Interviewer: The starting design is a nanobody against quinol monooxygenase YgiN from Rubritalea.

The target sequence: MHVVATIIAKPESIDLVESELKKFIAPTLKEEGCIAYDLHRDNNNPATFVFYEEWSSKDLLDKHLQSPHLTAGLAAMDGHLESVVVLELTKY

The starting nanobody: QLQLVESGGGLVQAGGSLRLSCTASGSTGAMGWFRQGPGKEREFVAYIDSSGGSTYYADSVKGRFTISRDNAKNTLYLQMNSLKSEDTAVYYCAALVIRPNIRLVWGKGTRVTVSS

The predicted pose of the binder on its target:
Amino acid sequence: MHVVATIIAKPESIDLVESELKKFIAPTLKEEGCIAYDLHRDNNNPATFVFYEEWSSKDLLDKHLQSPHLTAGLAAMDGHLESVVVLELTKY
Amino acid sequence: QLQLVESGGGLVQAGGSLRLSCTASGSTGAMGWFRQGPGKEREFVAYIDSSGGSTYYADSVKGRFTISRDNAKNTLYLQMNSLKSEDTAVYYCAALVIRPNIRLVWGKGTRVTVSS
Repeated sequence: MHVVATIIAKPESIDLVESELKKFIAPTLKEEGCIAYDLHRDNNNPATFVFYEEWSSKDLLDKHLQSPHLTAGLAAMDGHLESVVVLELTKY
Repeated sequence: QLQLVESGGGLVQAGGSLRLSCTASGSTGAMGWFRQGPGKEREFVAYIDSSGGSTYYADSVKGRFTISRDNAKNTLYLQMNSLKSEDTAVYYCAALVIRPNIRLVWGKGTRVTVSS
């Protein structure tokens, strides 16, 4: 299954959010069921970050969403985000 | 709306023990404890998954603190043994909420003071 996650940082927090989101990459790639986990920044909107993800199952995605490294990162970014939107996608 | 209420903080002598509790108003996913010492940023202490089967600890507390949960009571615990002065902090309960948007919900905190 595919996932697109959009994270928008507060303007004063862009560097902190970028740093925290980068910390997700290595531990997530080691998780069972992680097929792809790619972080991007919108070139026209430097506060906007996008993950392109692929997971082998919804159950393994749900385990990832509750992982200790994701939980730690959300805590570190608390108060620094405008929005987080996670789309769980069905491919046609 | 999910609410978290911590209890069990207080004054304790170095080497002593305290047990913190956090009662959630409903079911939660993963939960954790965080703390903020005087003049410090909030730091991770311990994590437990939704089932209680997987735990993780900061190096500074490993072997001294034990996180657990009772899902029937919607309650999270932190057993703190061999307390040190550097453990002095406000301890915060946090719960992960995934729907509709992923976020952490925080309690108001409970103060722990470790005297020498």

How does it sit?

Designer: Mostly against a helical stretch of the target. The binder's A30, Y47, L96 and I98 surround target Q66, with Y47 and Y56 lying against target P68. The binder's F34, I102, L104 and W106 cover a hydrophobic patch formed by target L65, L74 and A75, and binder R99 pairs with target E88. Numbering is sequential along each chain, not by an antibody scheme. Every structure and outcome here is computed, not measured.

Interviewer: What is the verdict on S to Q at position 50 of the binder?

Designer: Beneficial, as predicted, so this mutant becomes the current lead. Either residue only grazes target Q66, which explains little. Elsewhere, binder R99 gains a salt bridge to target D62, so the benefit may be indirect.

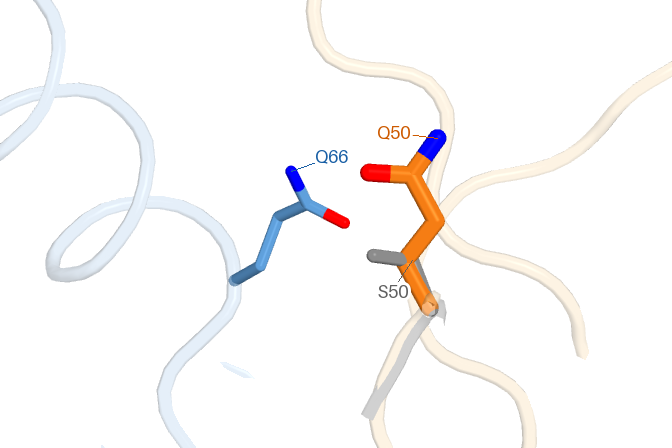
S to Q at position 50 beside target Q66, with the old side chain gray, the new one orange and target residues blue. In every panel, a dashed line is a polar contact in that particular model; the text goes by what most predictions agree on, which may be fewer bonds.

Interviewer: Would R to E at position 99, with L to Q at position 104, disrupt binding?

Designer: Yes, predicted binding is severely disrupted, and no reliable pose emerges. Binder R99 pairs with target D62 and E88, which would probably repel glutamate, while binder L104 covers target L74 and A75, an unlikely home for a polar amide. Either edit could be responsible.

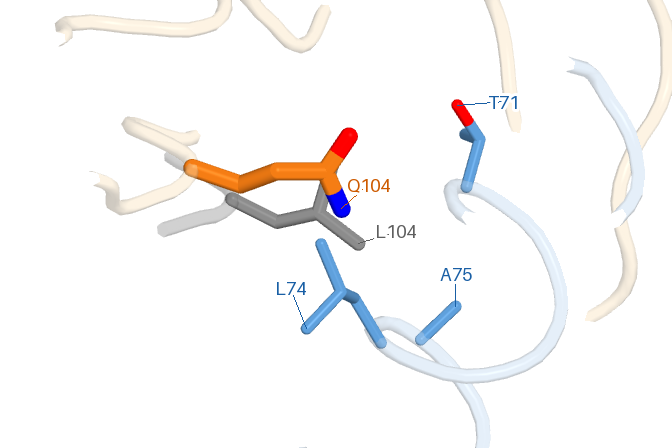
L to Q at position 104, with target T71, L74 and A75.

Interviewer: True or false: a mutant with R to K at position 99 and L to G at position 104 binds about as well as the current lead?

Designer: False; it is predicted to bind far worse, again without a trustworthy pose. Lysine keeps the positive charge, so suspicion falls on glycine leaving target L74 and A75 uncovered, though the edits are not separated.

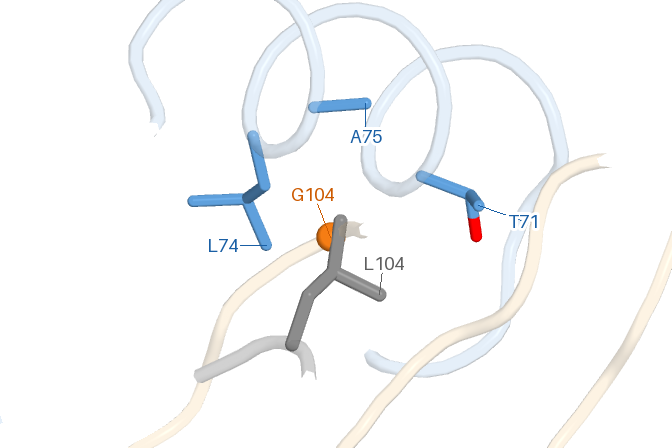
L to G at position 104, with target T71, L74 and A75.

Interviewer: Is G to D at position 29, with Y to Q at position 47, likely to be harmful?

Designer: No, the predicted benefit is large, and both edits join the current lead. Binder position 29 still just brushes target Q66. Binder Q47 gives up the ring's contact with target S67 and P68, but keeps the hydrogen bond to the Q66 backbone and adds one to T71.

Elsewhere, the binder's Q50 backbone bonds to target Q66, its L96 meets target T71, and its N101 bonds to the target's V86 backbone. A slimmer polar side chain may let the whole interface settle, although D29 could contribute.

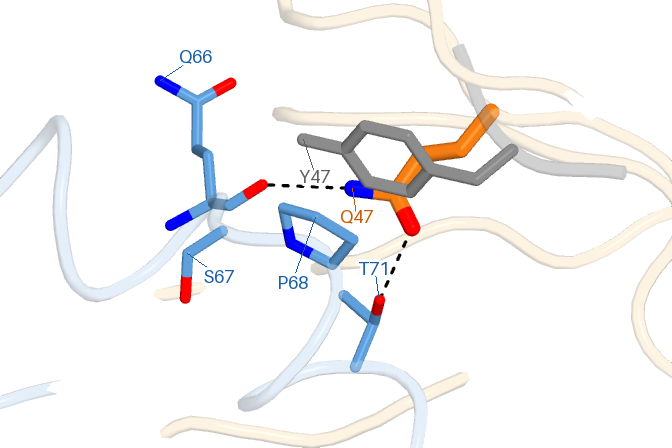
Y to Q at position 47, with target Q66, S67, P68 and T71.

Interviewer: How should R to E at position 99, alone, rank against the current lead?

Designer: Below it in predicted binding. The salt bridges to target D62 and E88 vanish, and glutamate finds no lasting partner, even with target K58 nearby. The binder's L96, N101 and I102 also lose contacts, suggesting that repulsion shifts the loop.

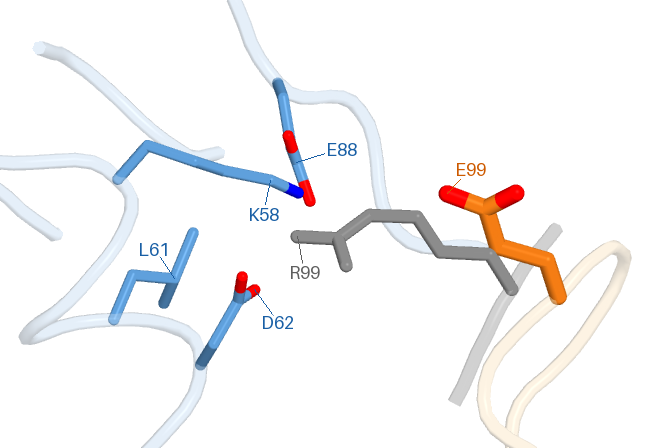
R to E at position 99, with target K58, L61, D62 and E88.

Interviewer: Your verdict on Y to M at position 56 with I to N at position 102?

Designer: Detrimental, by prediction. Methionine still rests on target P68, but asparagine only skims target L65 and L74, where isoleucine sits snugly. A polar group on that greasy surface is the likelier culprit.

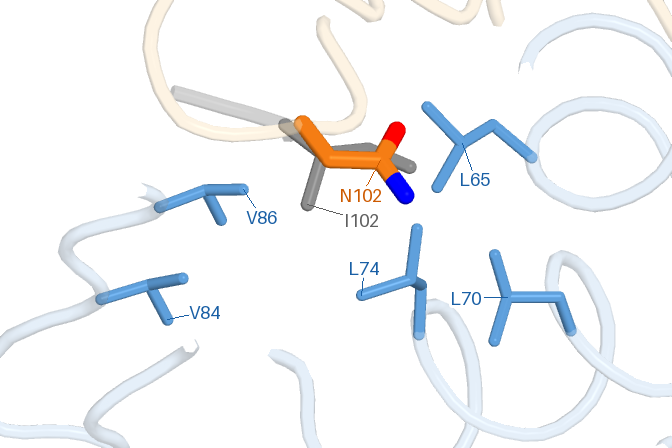
I to N at position 102, with target L65, L70, L74, V84 and V86.

Interviewer: Would Q to L at position 50, with N to V at position 101, disrupt binding?

Designer: Yes, modelled binding weakens. Binder N101 lies along target V84 and V85 and bonds to the V86 backbone; valine's side chain cannot make that bond and hardly reaches V84. The backbone bonds from binder positions 30 and 50 to target Q66 also go, so either site could matter.

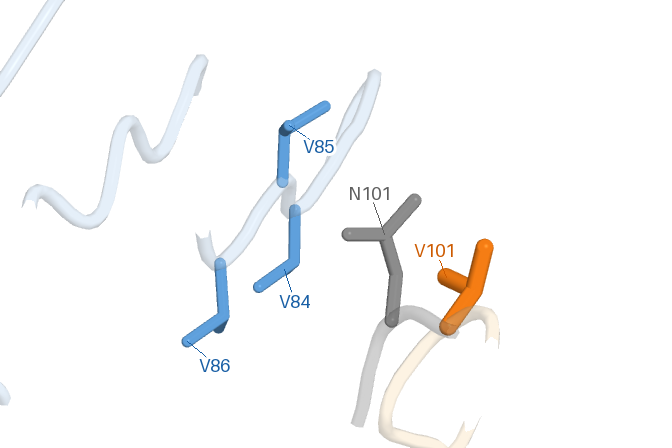
N to V at position 101, with target V84, V85 and V86.

Interviewer: Suppose I claim that Y to L at position 56, with L to I at position 104, leaves binding about equal. True or false?

Designer: False; the mutant is expected to bind worse. Binder L56 still meets target P68, and binder I104 still meets target L74 and A75, so the local contacts don't explain it. The losses lie elsewhere, in packing on target T71 and the bond to the target's V86 backbone.

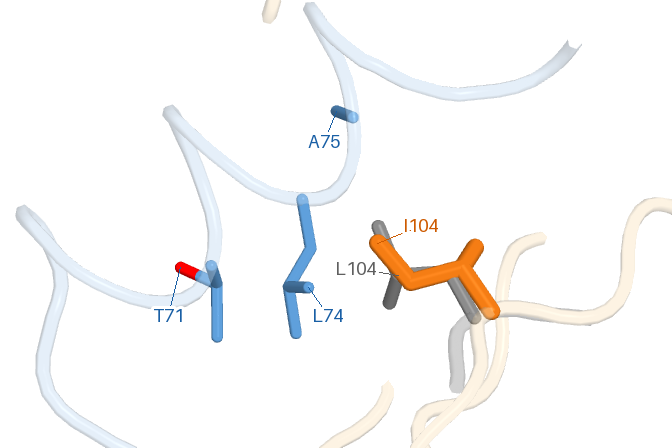
L to I at position 104, with target T71, L74 and A75.

Interviewer: Is G to S at position 53 likely to do harm?

Designer: No, it is predicted to be neutral. Neither residue keeps in contact with the target, which probably explains the indifference. The current lead retains glycine.

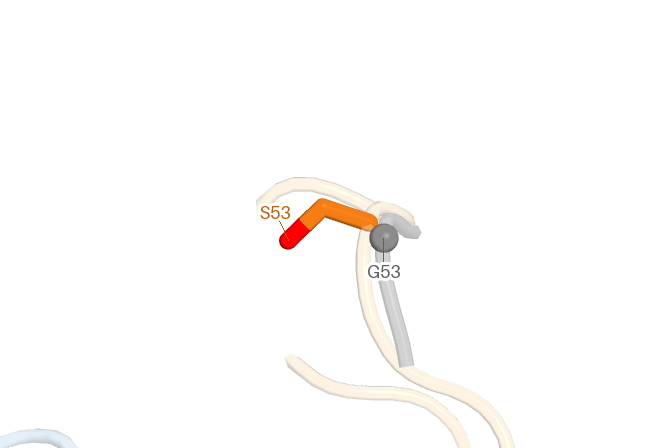
G to S at position 53, with no target residue close enough to draw.

Interviewer: Where does D to H at position 49 rank?

Designer: Below the current lead in computed binding. Aspartate scarcely meets target Q66, whereas histidine presses against it and bonds to its backbone. But the binder's A30 and Q50 lose their backbone bonds to that residue, and its N101 loses the bond to target V86. The new contact seems to displace more useful ones.

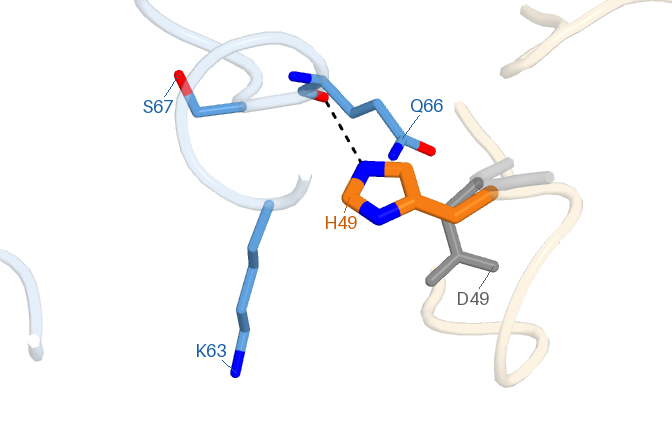
D to H at position 49, with target K63, Q66 and S67.

Interviewer: And the verdict on D to Y at position 49?

Designer: Strongly detrimental in the prediction. Tyrosine engages target Q66 as histidine does, again at the expense of the backbone bonds from binder A30 and Q50, and A30 loses its packing too. Both results suggest that a ring crowds this spot.

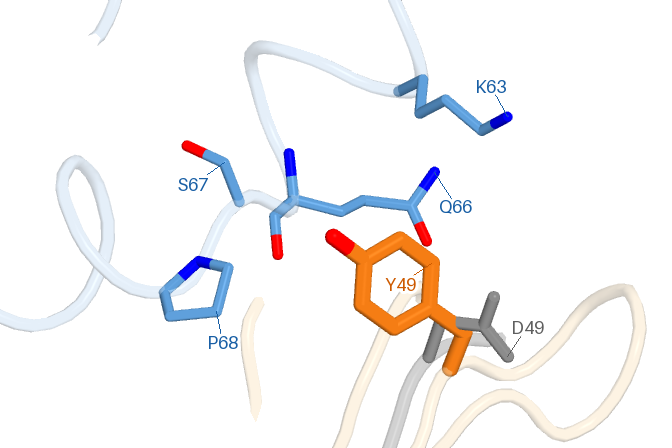
D to Y at position 49, with target K63, Q66, S67 and P68.

Interviewer: Would Q to Y at position 47, with I to T at position 98, disrupt binding?

Designer: Yes, predicted binding falls sharply. The restored tyrosine regains target P68 but lacks the hydrogen bond to T71, while the smaller threonine keeps target L65 and loses Q66. New contacts from binder I102 and L104 apparently fail to compensate, and neither edit can be blamed alone.

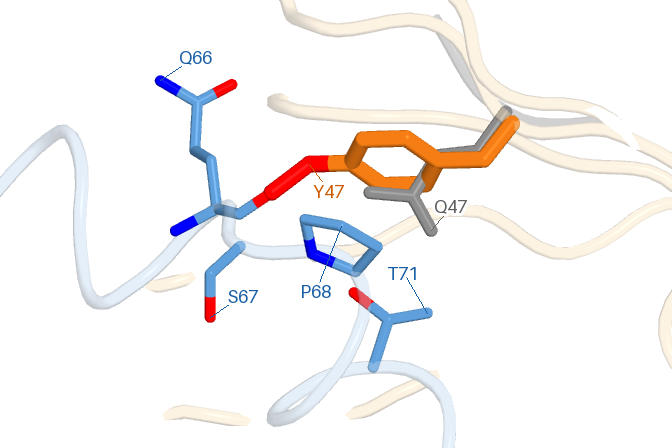
Q to Y at position 47, with target Q66, S67, P68 and T71.

Interviewer: True or false: L to M at position 104 leaves binding about the same?

Designer: True, as modelled. Methionine stays against target L74, though it loses A75, and binder L96 slips off target T71. A flexible hydrophobic side chain seems an adequate substitute, but the current lead keeps leucine.

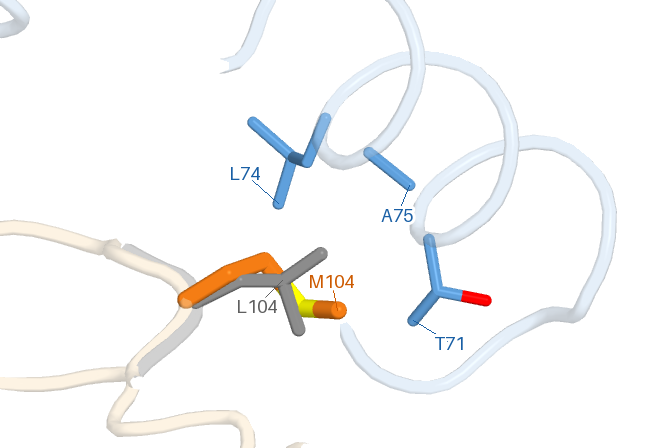
L to M at position 104, with target T71, L74 and A75.

Interviewer: Is N to R at position 101 likely to be harmful?

Designer: No, the prediction is neutral, and asparagine stays. Arginine only grazes target V84, giving up the packing along that strand and the bond to the V86 backbone. The contacts don't explain this tolerance, but it suggests the bond is dispensable.

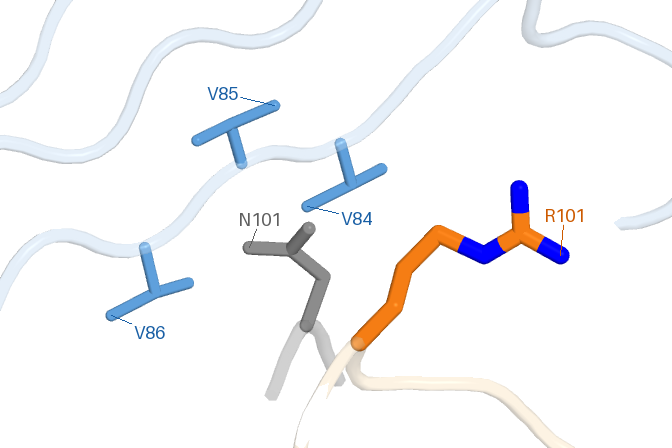
N to R at position 101, with target V84, V85 and V86.

Interviewer: How does a mutant with R to Y at position 99 and I to Y at position 102 rank?

Designer: Above the current lead in predicted binding, so it takes over. Binder Y99 trades the salt bridges for packing against target V86 and E88 and a hydrogen bond to E88, and removes a positive charge near target K58.

Binder Y102 keeps target L65 and L74 and extends across L70, V84 and V86. It hydrogen-bonds to the target's L65 backbone, and its own backbone pairs with that of target V84. Binder N101 loses its bond to target V86. Broad rings with polar tips plausibly suit this surface, though the credit belongs to the pair.

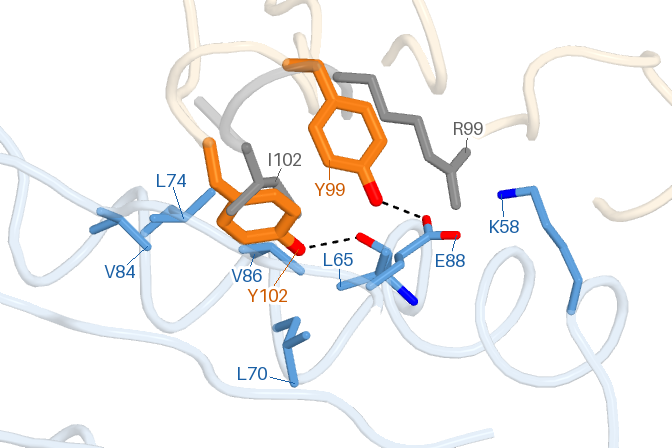
I to Y at position 102 and R to Y at position 99, with target K58, L65, L70, L74, V84, V86 and E88.

Interviewer: What is the verdict on Q to N at position 47?

Designer: Detrimental, as computed. Asparagine keeps the bond to the target's Q66 backbone but loses hold of T71, as does binder L96, while binder F44 picks up target P68. Being a carbon shorter, it probably cannot span target Q66 and T71.

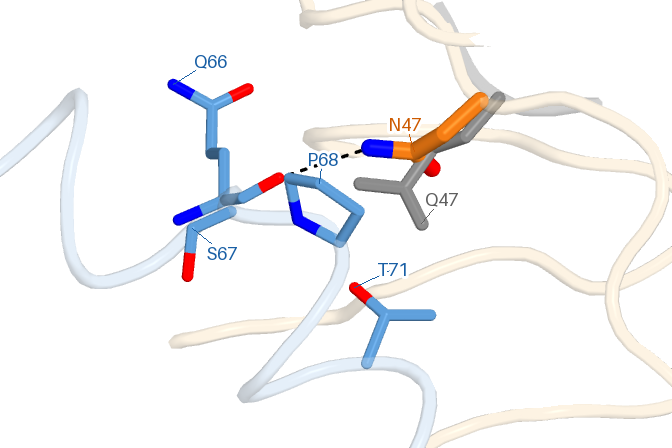
Q to N at position 47, with target Q66, S67, P68 and T71.

Interviewer: Would A to T at position 30, with Q to I at position 47, disrupt binding?

Designer: Yes, and the predicted loss is large. Threonine adds a hydrogen bond to target Q66, but isoleucine merely leans on target P68, forfeiting glutamine's bonds to Q66 and T71. Binder Q50 also loses its backbone bond to target Q66. Removing the amide is a plausible cause, though threonine may share the blame.

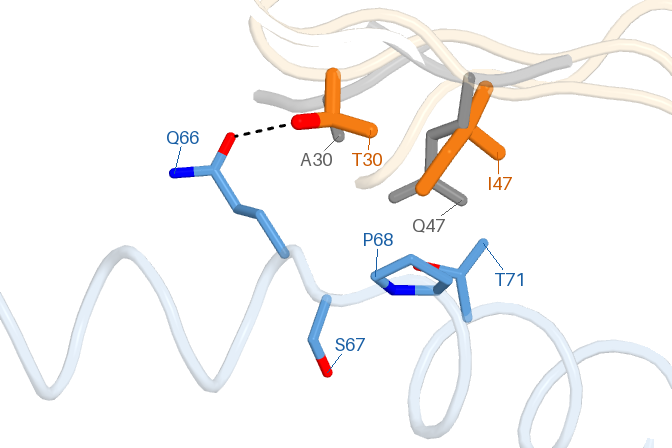
Q to I at position 47 and A to T at position 30, with target Q66, S67, P68 and T71.

Interviewer: A mutant with D to S at position 29 and Q to Y at position 47 matches the current lead. True or false?

Designer: False; it is predicted to bind worse. Serine gains a hydrogen bond to target Q66, and tyrosine here bonds to both the target's Q66 backbone and T71, so the edited sites offer no clear explanation. The cost may lie in binder A30 losing its bond to target Q66 and binder L96 leaving target T71.

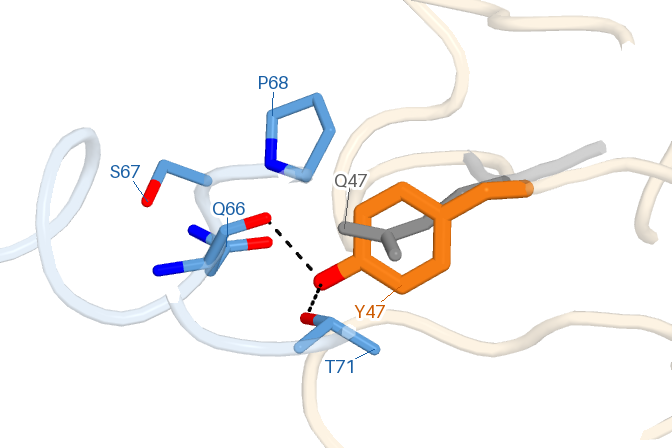
Q to Y at position 47, with target Q66, S67, P68 and T71.

Interviewer: Is D to G at position 29, with Y to L at position 102, likely to hurt?

Designer: Yes, it is expected to weaken binding. Binder position 29 remains on the fringe of target Q66. Leucine keeps target L74, V84 and V86, including the backbone pairing, but loses L70 and both the packing and the bond at L65. That points to tyrosine's reach and hydroxyl, although glycine could also loosen its own loop.

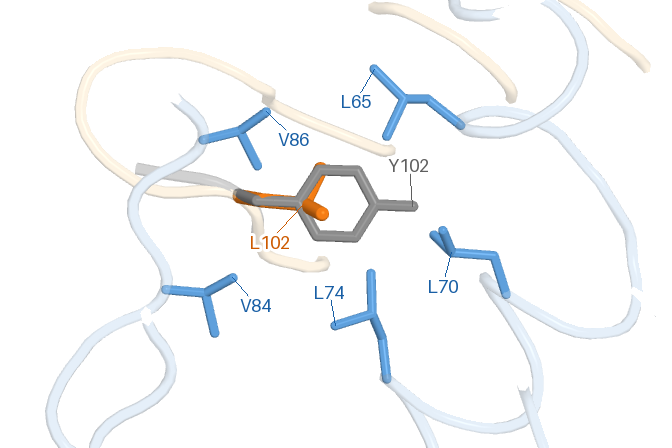
Y to L at position 102, with target L65, L70, L74, V84 and V86.

Interviewer: Which design comes out best overall?

Designer: The one carrying G to D at position 29, Y to Q at position 47, S to Q at position 50, R to Y at position 99 and I to Y at position 102. It is predicted to bind far better than the start, with a confidently modelled interface that also includes a salt bridge from binder R42 to target D78.

Its sequence: QLQLVESGGGLVQAGGSLRLSCTASGSTDAMGWFRQGPGKEREFVAQIDQSGGSTYYADSVKGRFTISRDNAKNTLYLQMNSLKSEDTAVYYCAALVIYPNYRLVWGKGTRVTVSS

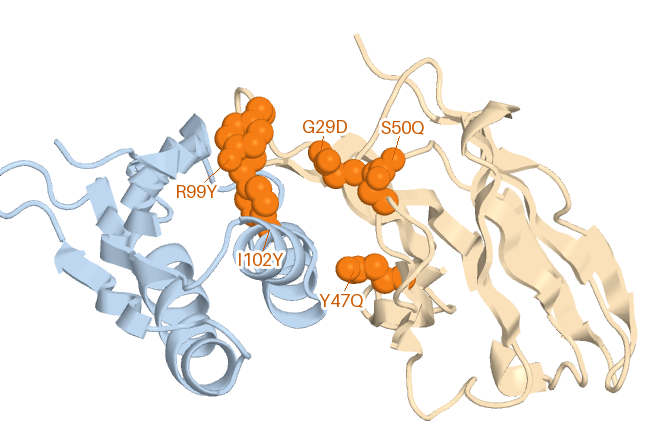
The whole final complex, with the target pale blue, the binder pale orange and the side chains that differ from the start as orange spheres.

Interviewer: So what does this target want from a binder?

Designer: Around target Q66 and T71, the predictions favor a precise polar fit: glutamine at binder position 47 to span them, with the backbones of binder A30 and Q50 free to bond to Q66.

Across the neighboring hydrophobic surface, they favor broad coverage. Tyrosines at binder positions 99 and 102 do well together, reaching from target L65 and L74 to the strand carrying V84, V86 and E88. Leucine or methionine suits binder position 104, with the binder's F34, Y56, L96, I98 and W106 supplying the surrounding packing.

They disfavor rings at binder position 49, a shorter amide at 47 and glutamate at 99. Less certainly, since the evidence comes from paired edits, they also disfavor tyrosine or isoleucine at 47, asparagine at 102, and glutamine or glycine at 104. Several mutants gain a hydrogen bond and still rank lower, so any new contact has to be weighed against what it displaces.